Mutating a nanobody against a PIN domain protein

The starting design was a nanobody modelled against two neighbouring helices of a PIN domain-containing protein from Nostocales. Structures, and all verdicts on whether binding rose, fell or held steady, came from computation rather than measurement. Numbering runs sequentially along each chain, not by an antibody scheme.

Target: MPSALLDACVLFPMYLRDTLLSTAEAGLYVPYWSQNILDEAMSNLILKGKVSVEQAQNLQQTLKAAFPEAMVTVLAELEAVMTNNPKDRHVLAAAVMAKASIIVTHNLTDFDANALTPWEIKAF

Starting nanobody: QVQLVESGGGLVQAGGSLRLSCAASGSTFGRFLFGWYRQAPGKQRELVAAINYRGEMKYADSVKGRFTLSRDNAKNTVYLQMNSLKPEDTAVYYCNVFRGEDYWGQGTQVTVSS

The predicted pose of the binder on its target:
Amino acid sequence: MPSALLDACVLFPMYLRDTLLSTAEAGLYVPYWSQNILDEAMSNLILKGKVSVEQAQNLQQTLKAAFPEAMVTVLAELEAVMTNNPKDRHVLAAAVMAKASIIVTHNLTDFDANALTPWEIKAF
Amino acid sequence: QVQLVESGGGLVQAGGSLRLSCAASGSTFGRFLFGWYRQAPGKQRELVAAINYRGEMKYADSVKGRFTLSRDNAKNTVYLQMNSLKPEDTAVYYCNVFRGEDYWGQGTQVTVSS
């Protein structure tokens, strides 16, 4: 069963989020995220006016309850040695901590092949 | 756990300026959304301005061009510079941080006299 680290940008749109999570509930892959990823997704929903702060908190709690094993703790030392785009190093580091082979993201240019190859991770 | 301390409110004449501060303490600084909200008597709380850790900002249309949000990462503090104040800006201003959950300050009163 493949393991995938979900970037904030694929958790932001409701339709895509629901599709990815329904697929995970069906047992087709194992999803992972970090608290920083959830914070980024919820913050973007709030900033773009898609949800209230209260709605964002409720959504985050629902995600954590539905997928309690998805949460990954990221070591600052690991993040510091990532070589992809600095703003997204926390995402790559989370994938490494989770031992995930896949990062699901719309921001493929932020995950260049040279940065991913040492960890045997692909971005889609 | 994040603790928020607002300061800088007060009474000012229309056309005047105030600078609000929100200092955050507790957990790791960096990857959260700071927001300033305000609530006038009998009205719903509304977003005034917000900034995320990437530096992306949003302002309410009613304050755009008059209010400026800034961030001092070394002090873990967000500032709201309020210029050209109008009586309709009178409200309690709240600092909000979204990180893991939402955290709210106690609020600071801004009163703009005509």

From the binder's CDR1, Leu33 lay against target Ser43, Ile46 and Leu47, while Arg31 formed a salt bridge with target Glu79. From CDR2, Asn52 and Lys58 touched target Leu47, and Tyr53 and Arg54 engaged target Glu40. In CDR3, Phe98 spanned both helices, and the Gly100 backbone hydrogen-bonded to target Asp39 and Gln60. Binder Tyr37, Asn96, Asp102 and Trp104 gathered around target Val53. Each mutant was made from, and compared with, the best design so far, called the parent.

(1) With Leu33 to Trp, the binder was predicted to hold the target far less avidly. Leucine had rested on target Ser43, Ile46 and Leu47, whereas the mutant could not be placed reliably. Tryptophan is also hydrophobic, but its double ring may have been too bulky here. The parent stayed.

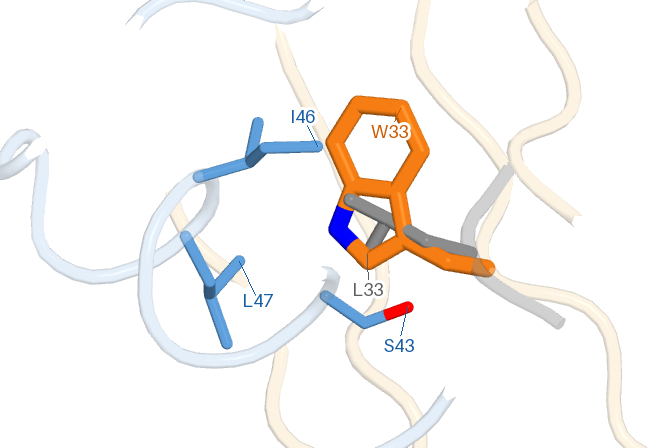
Leu33 to Trp, overlaid on the parent's pose near target Ser43, Ile46 and Leu47, with the old side chain gray, the new one orange and target residues blue. In every panel, a dashed line is a polar contact in that particular model; the discussion ignores those that don't recur across predictions.

(2) After Phe98 to Leu, Gly100 to Tyr and Glu101 to Ser, computed affinity was much lower than the parent's. No dependable pose emerged. Phe98 had covered target Met42, Ile46, Val53, Ala56 and Gln57, a broad patch for leucine to fill, and tyrosine might have disturbed the backbone hydrogen bonds of Gly100. Glu101 had only grazed the target. The effects could not be separated, and all were dropped.

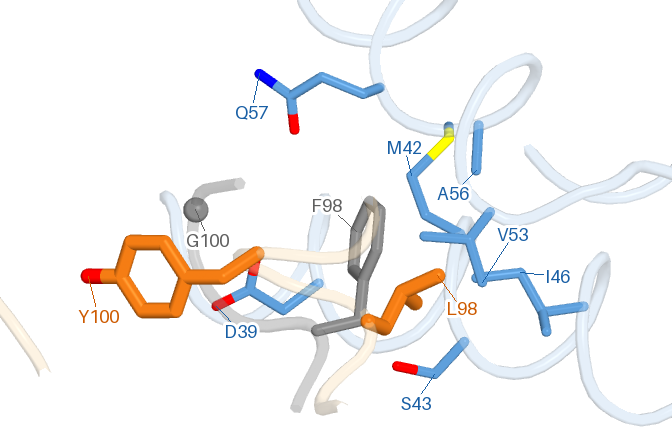
Phe98 to Leu and Gly100 to Tyr, overlaid on the parent's pose near target Asp39, Met42, Ile46 and Val53.

(3) Predicted binding under Leu33 to Val was severely impaired. The modelled placement became uncertain. Valine is shorter than leucine and branches beside the backbone, so it probably could not reproduce the packing on target Ile46 and Leu47. Leucine was retained.

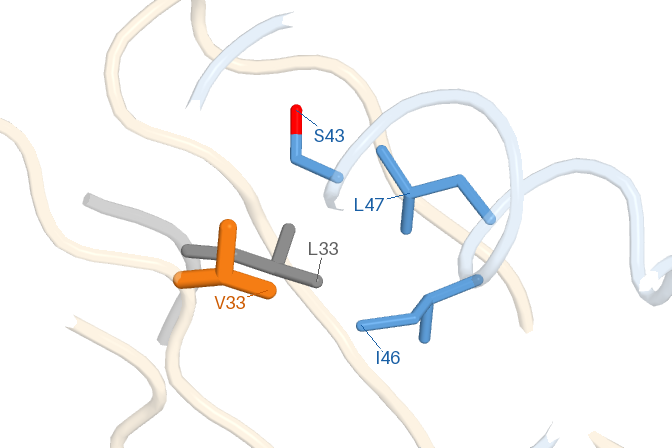
Leu33 to Val, with target Ser43, Ile46 and Leu47.

(4) The mutant combining Ala50 to Ile, Asn96 to Tyr and Arg99 to Tyr engaged the target far less strongly than the parent in the prediction. Ala50 had brushed target Leu47, Asn96 had packed on target Val53, and Arg99 had scarcely reached target Asp39. Larger residues at 50 and 96 might have crowded the interface, but without a trustworthy pose this remained a guess. None was kept.

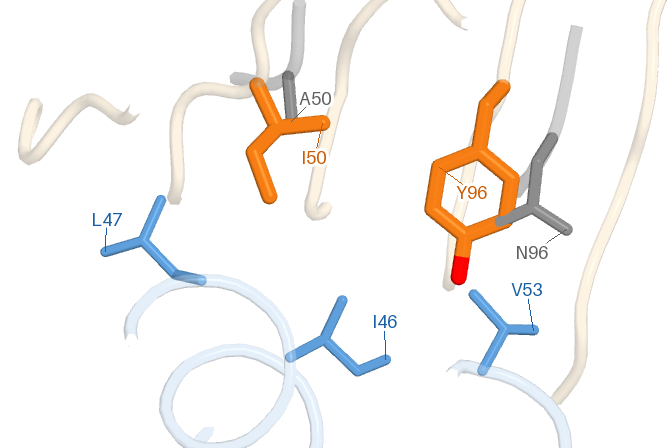
Asn96 to Tyr and Ala50 to Ile, with target Ile46, Leu47 and Val53.

(5) What Ala50 to Gly, Asn52 to Lys and Tyr53 to Val did, in the model, was sharply reduce binding. The complex was left poorly defined. Valine could not supply the hydrogen bond from Tyr53 to target Glu40, lysine put a long, charged chain where Asn52 had met target Leu47, and glycine removed a light touch on that leucine. Any of these could have mattered, and the parent stood.

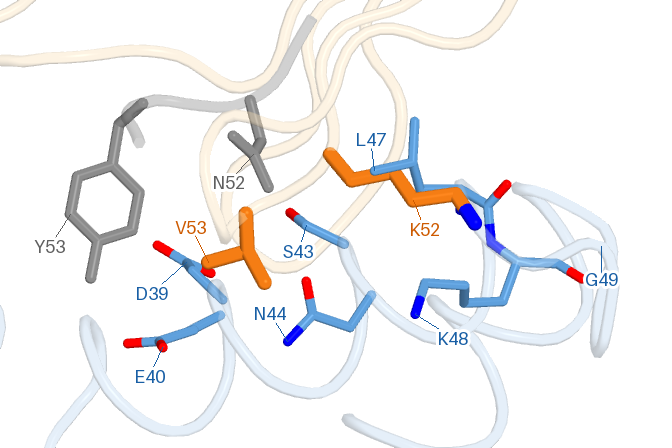
Tyr53 to Val and Asn52 to Lys, overlaid on the parent's pose near target Glu40, Ser43, Asn44 and Leu47.

(6) With Arg31 to Ser, the binder was expected to bind less avidly. Arginine had packed on target Asn36 and His90 and paired with target Glu79. The mutant had no convincing pose, plausibly because serine offered neither that reach nor that charge. Arginine stayed.

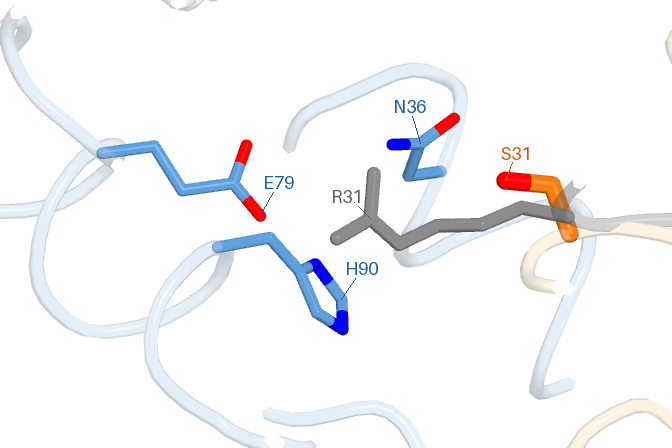
Arg31 to Ser, with target Asn36, Glu79 and His90.

(7) For Phe98 to Trp, computed affinity was higher than the parent's. Tryptophan kept the packing on target Met42, Ile46, Val53, Ala56 and Gln57, and also packed on and hydrogen-bonded to target Asp39. Its larger ring carries an NH that phenylalanine lacks, which probably suited a hydrophobic patch with an acidic rim. This mutant became the parent.

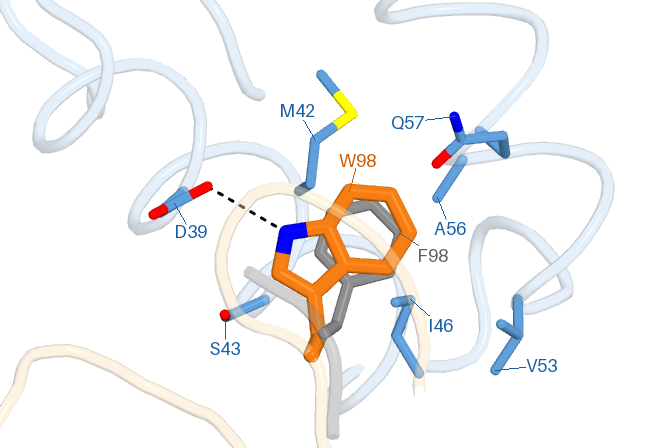
Phe98 to Trp, with target Asp39, Met42, Ile46, Val53, Ala56 and Gln57.

(8) Under Arg31 to Asn, Trp98 to Gln and Gly100 to Ala, predicted binding was greatly impaired. No reliable arrangement was found. The mutations shortened the side chain lying on target Asn36 and His90, removed the ring spanning the helices, and restricted the backbone that bonded to target Asp39 and Gln60. Earlier mutants made positions 31 and 98 likely suspects, without settling their shares. The set was discarded.

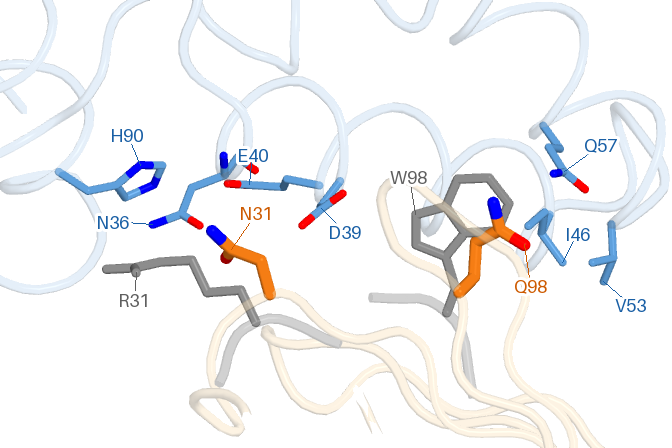
Trp98 to Gln and Arg31 to Asn, with target Asn36, Asp39, Ile46, Val53 and His90.

(9) The Leu33 to Ile mutant was computed to engage the target much less strongly than the parent. Leucine's fit on target Ser43, Ile46 and Leu47 gave way to an uncertain placement. Isoleucine has the same atoms but, like valine, branches next to the backbone, suggesting that shape mattered beyond hydrophobicity. The parent was unchanged.

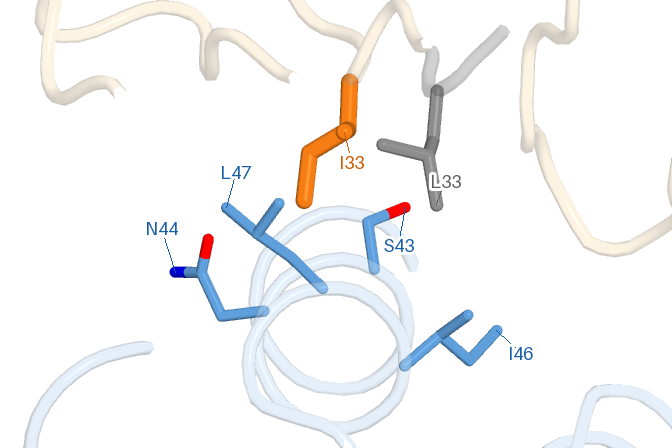
Leu33 to Ile, with target Ser43, Asn44, Ile46 and Leu47.

(10) What Arg54 to Gln did was leave predicted binding about where it was. Arginine had formed a salt bridge with target Glu40 but also pressed against the like-charged target Lys87; glutamine hardly touched either. An attraction and a repulsion may have been lost together, roughly cancelling. The mutation was not adopted.

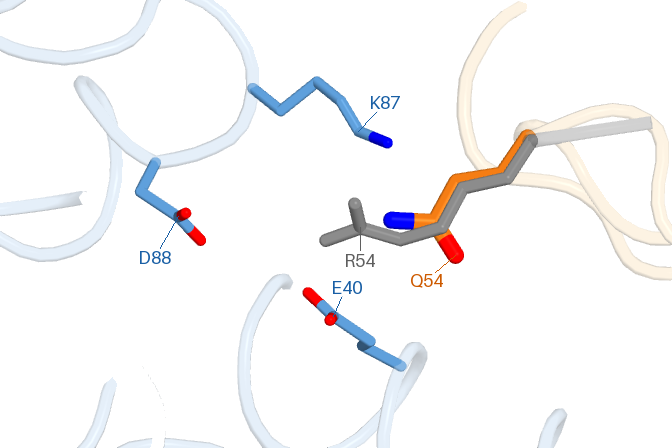
Arg54 to Gln, with target Glu40, Lys87 and Asp88.

(11) With Leu33 to Asn, Gly100 to Lys and Asp102 to Leu, the modelled binder held the target less avidly. Asn33 kept target Ser43 but lost Ile46 and Leu47, perhaps the main cost. Lys100 preserved the backbone hydrogen bonds and added packing on target Gln35, while Leu102 touched target Val53 as aspartate had. Elsewhere, Trp98 traded target Val53 for Gln60, and Arg54 bonded to the backbone of target Lys87. The parent remained.

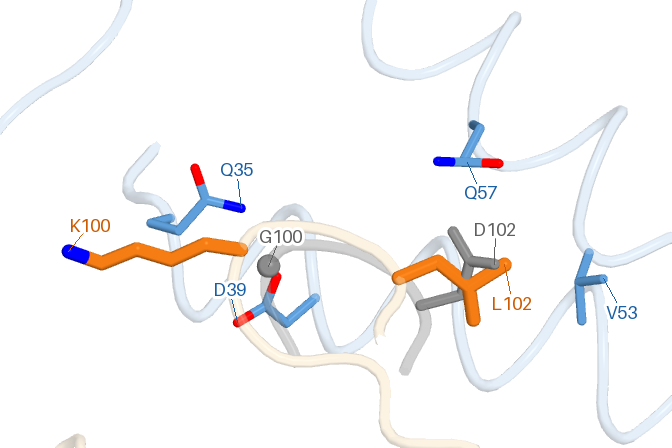
Gly100 to Lys and Asp102 to Leu, with target Gln35, Asp39, Val53 and Gln57.

(12) After Asp102 to Ser, predicted affinity exceeded the parent's. Aspartate had sat against target Val53, whereas serine packed on target Gln57. Removing a charge from beside a hydrophobic residue may have helped. The contacts alone did not explain the gain, since Tyr53 stopped packing on target Glu40 and Trp98 on target Val53. Ser102 was carried forward.

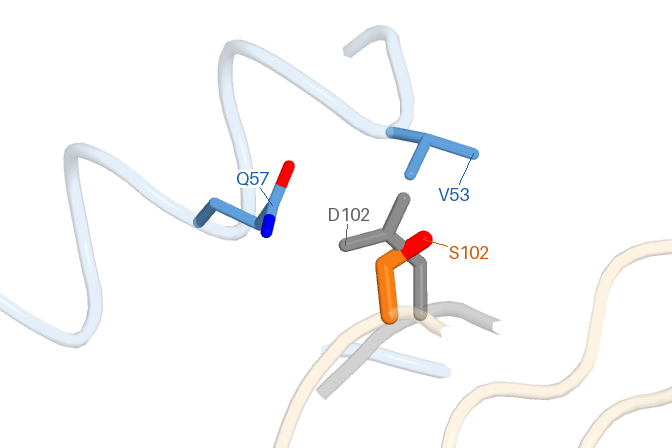
Asp102 to Ser, with target Val53 and Gln57.

(13) Computed binding under Gly55 to Ala was essentially preserved. Neither residue made a lasting contact with the target, so the added methyl group presumably mattered little. Arg31 picked up packing on target Asp39 and Glu40 without evident benefit, and the parent was retained.

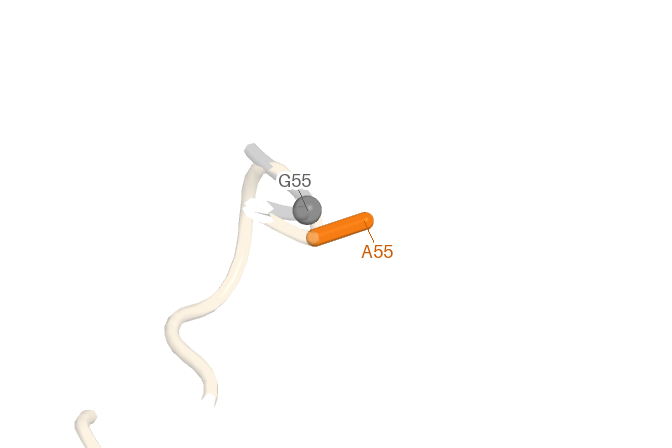
Gly55 to Ala, with no target residue close enough to be drawn.

(14) The mutant bearing Phe32 to Tyr, Leu33 to Phe and Arg99 to Tyr was predicted to engage the target more strongly than the parent. Phe33 covered target Ser43, Ile46 and Leu47 as leucine had, perhaps more snugly, with a flat ring smaller than tryptophan's. Position 32 still had no steady contact, and position 99 still only skimmed target Asp39. Tyr53 regained packing on target Glu40, and Arg54 bonded to the backbone of target Lys87. No single mutation could be credited, and all three entered the new parent.

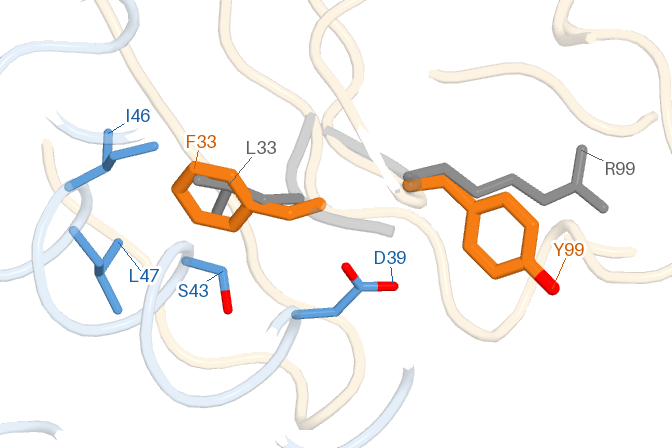
Leu33 to Phe and Arg99 to Tyr, with target Asp39, Ser43, Ile46 and Leu47.

(15) What Gly30 to Ser, Arg54 to Asp and Gly55 to Ala did together was boost predicted binding. None of the new residues touched the target steadily. Losing Arg54 removed both the salt bridge to target Glu40 and the mixed contact with target Lys87. Nearby, Asn52 gained a hydrogen bond to target Ser43, Tyr53 switched its hydrogen bond from target Glu40 to Asn44, and Glu56 packed on target Leu47. CDR2 seemed to have resettled, though no one mutation could be assigned the gain. This became the parent.

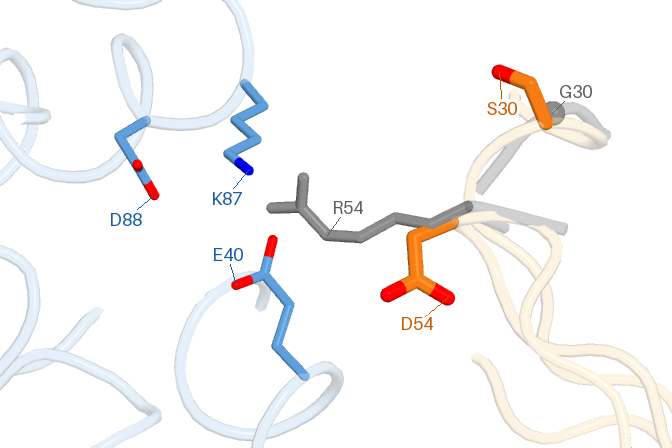
Arg54 to Asp and Gly30 to Ser, with target Glu40, Lys87 and Asp88.

(16) With Lys58 to Phe, Trp98 to Met and Tyr99 to Glu, the binder was expected to bind far less avidly. Phe58 still packed on target Leu47, but Met98 only brushed the surface that tryptophan had covered and lost the hydrogen bond to target Asp39. Glu99 put a negative charge near that same aspartate. Asn96 gained packing on target Val53, while Asn52 lost its bond to target Ser43. The missing ring was the likeliest cause, though it was not isolated, and the parent was kept.

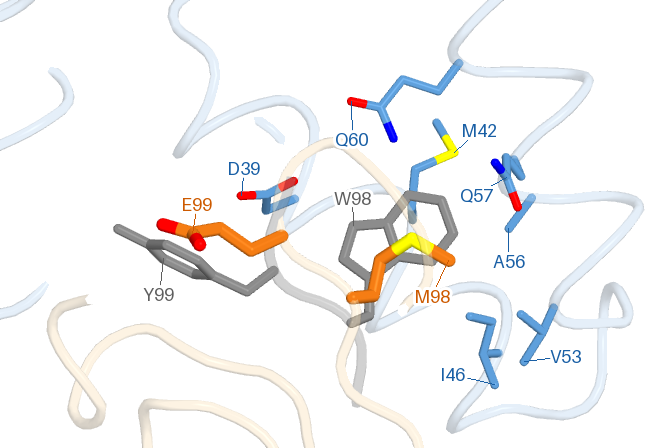
Trp98 to Met and Tyr99 to Glu, with target Asp39, Met42, Ile46, Gln57 and Gln60.

The best design overall was mutant 15, with a confidently modelled interface and far better predicted binding than the start. It had accumulated Ser30, Tyr32, Phe33, Asp54, Ala55, Trp98, Tyr99 and Ser102.

Final nanobody: QVQLVESGGGLVQAGGSLRLSCAASGSTFSRYFFGWYRQAPGKQRELVAAINYDAEMKYADSVKGRFTLSRDNAKNTVYLQMNSLKPEDTAVYYCNVWYGESYWGQGTQVTVSS

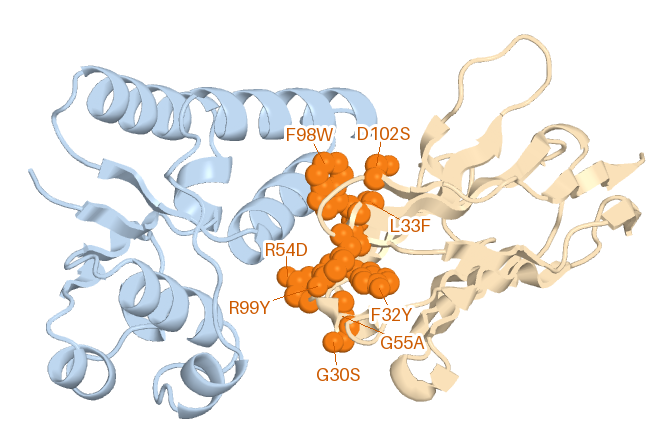
The whole final complex, with the target pale blue, the binder pale orange and side chains that differ from the start as orange spheres.

The predictions favored a binder built around two hydrophobic contacts. Position 98 did best with tryptophan, covering target Met42, Ile46 and Ala56 while hydrogen-bonding to target Asp39. Position 33 suited leucine or phenylalanine against target Ile46 and Leu47. Around these, the models favored a long, positive Arg31 toward target Glu79 and a small, neutral Ser102 beside target Gln57. The best design also used Asn52 and Tyr53 to hydrogen-bond with target Ser43 and Asn44, Glu56 to pair with target Lys48, the Gly100 backbone to hold target Asp39 and Gln60, and framework Tyr37 and Trp104 to cover target Val53. The salt bridge from position 54 appeared dispensable. The predictions argued against tryptophan, valine or isoleucine at 33, against serine at 31 and, from combined mutations only, against a polar residue at 33 or giving up the aromatic ring at 98.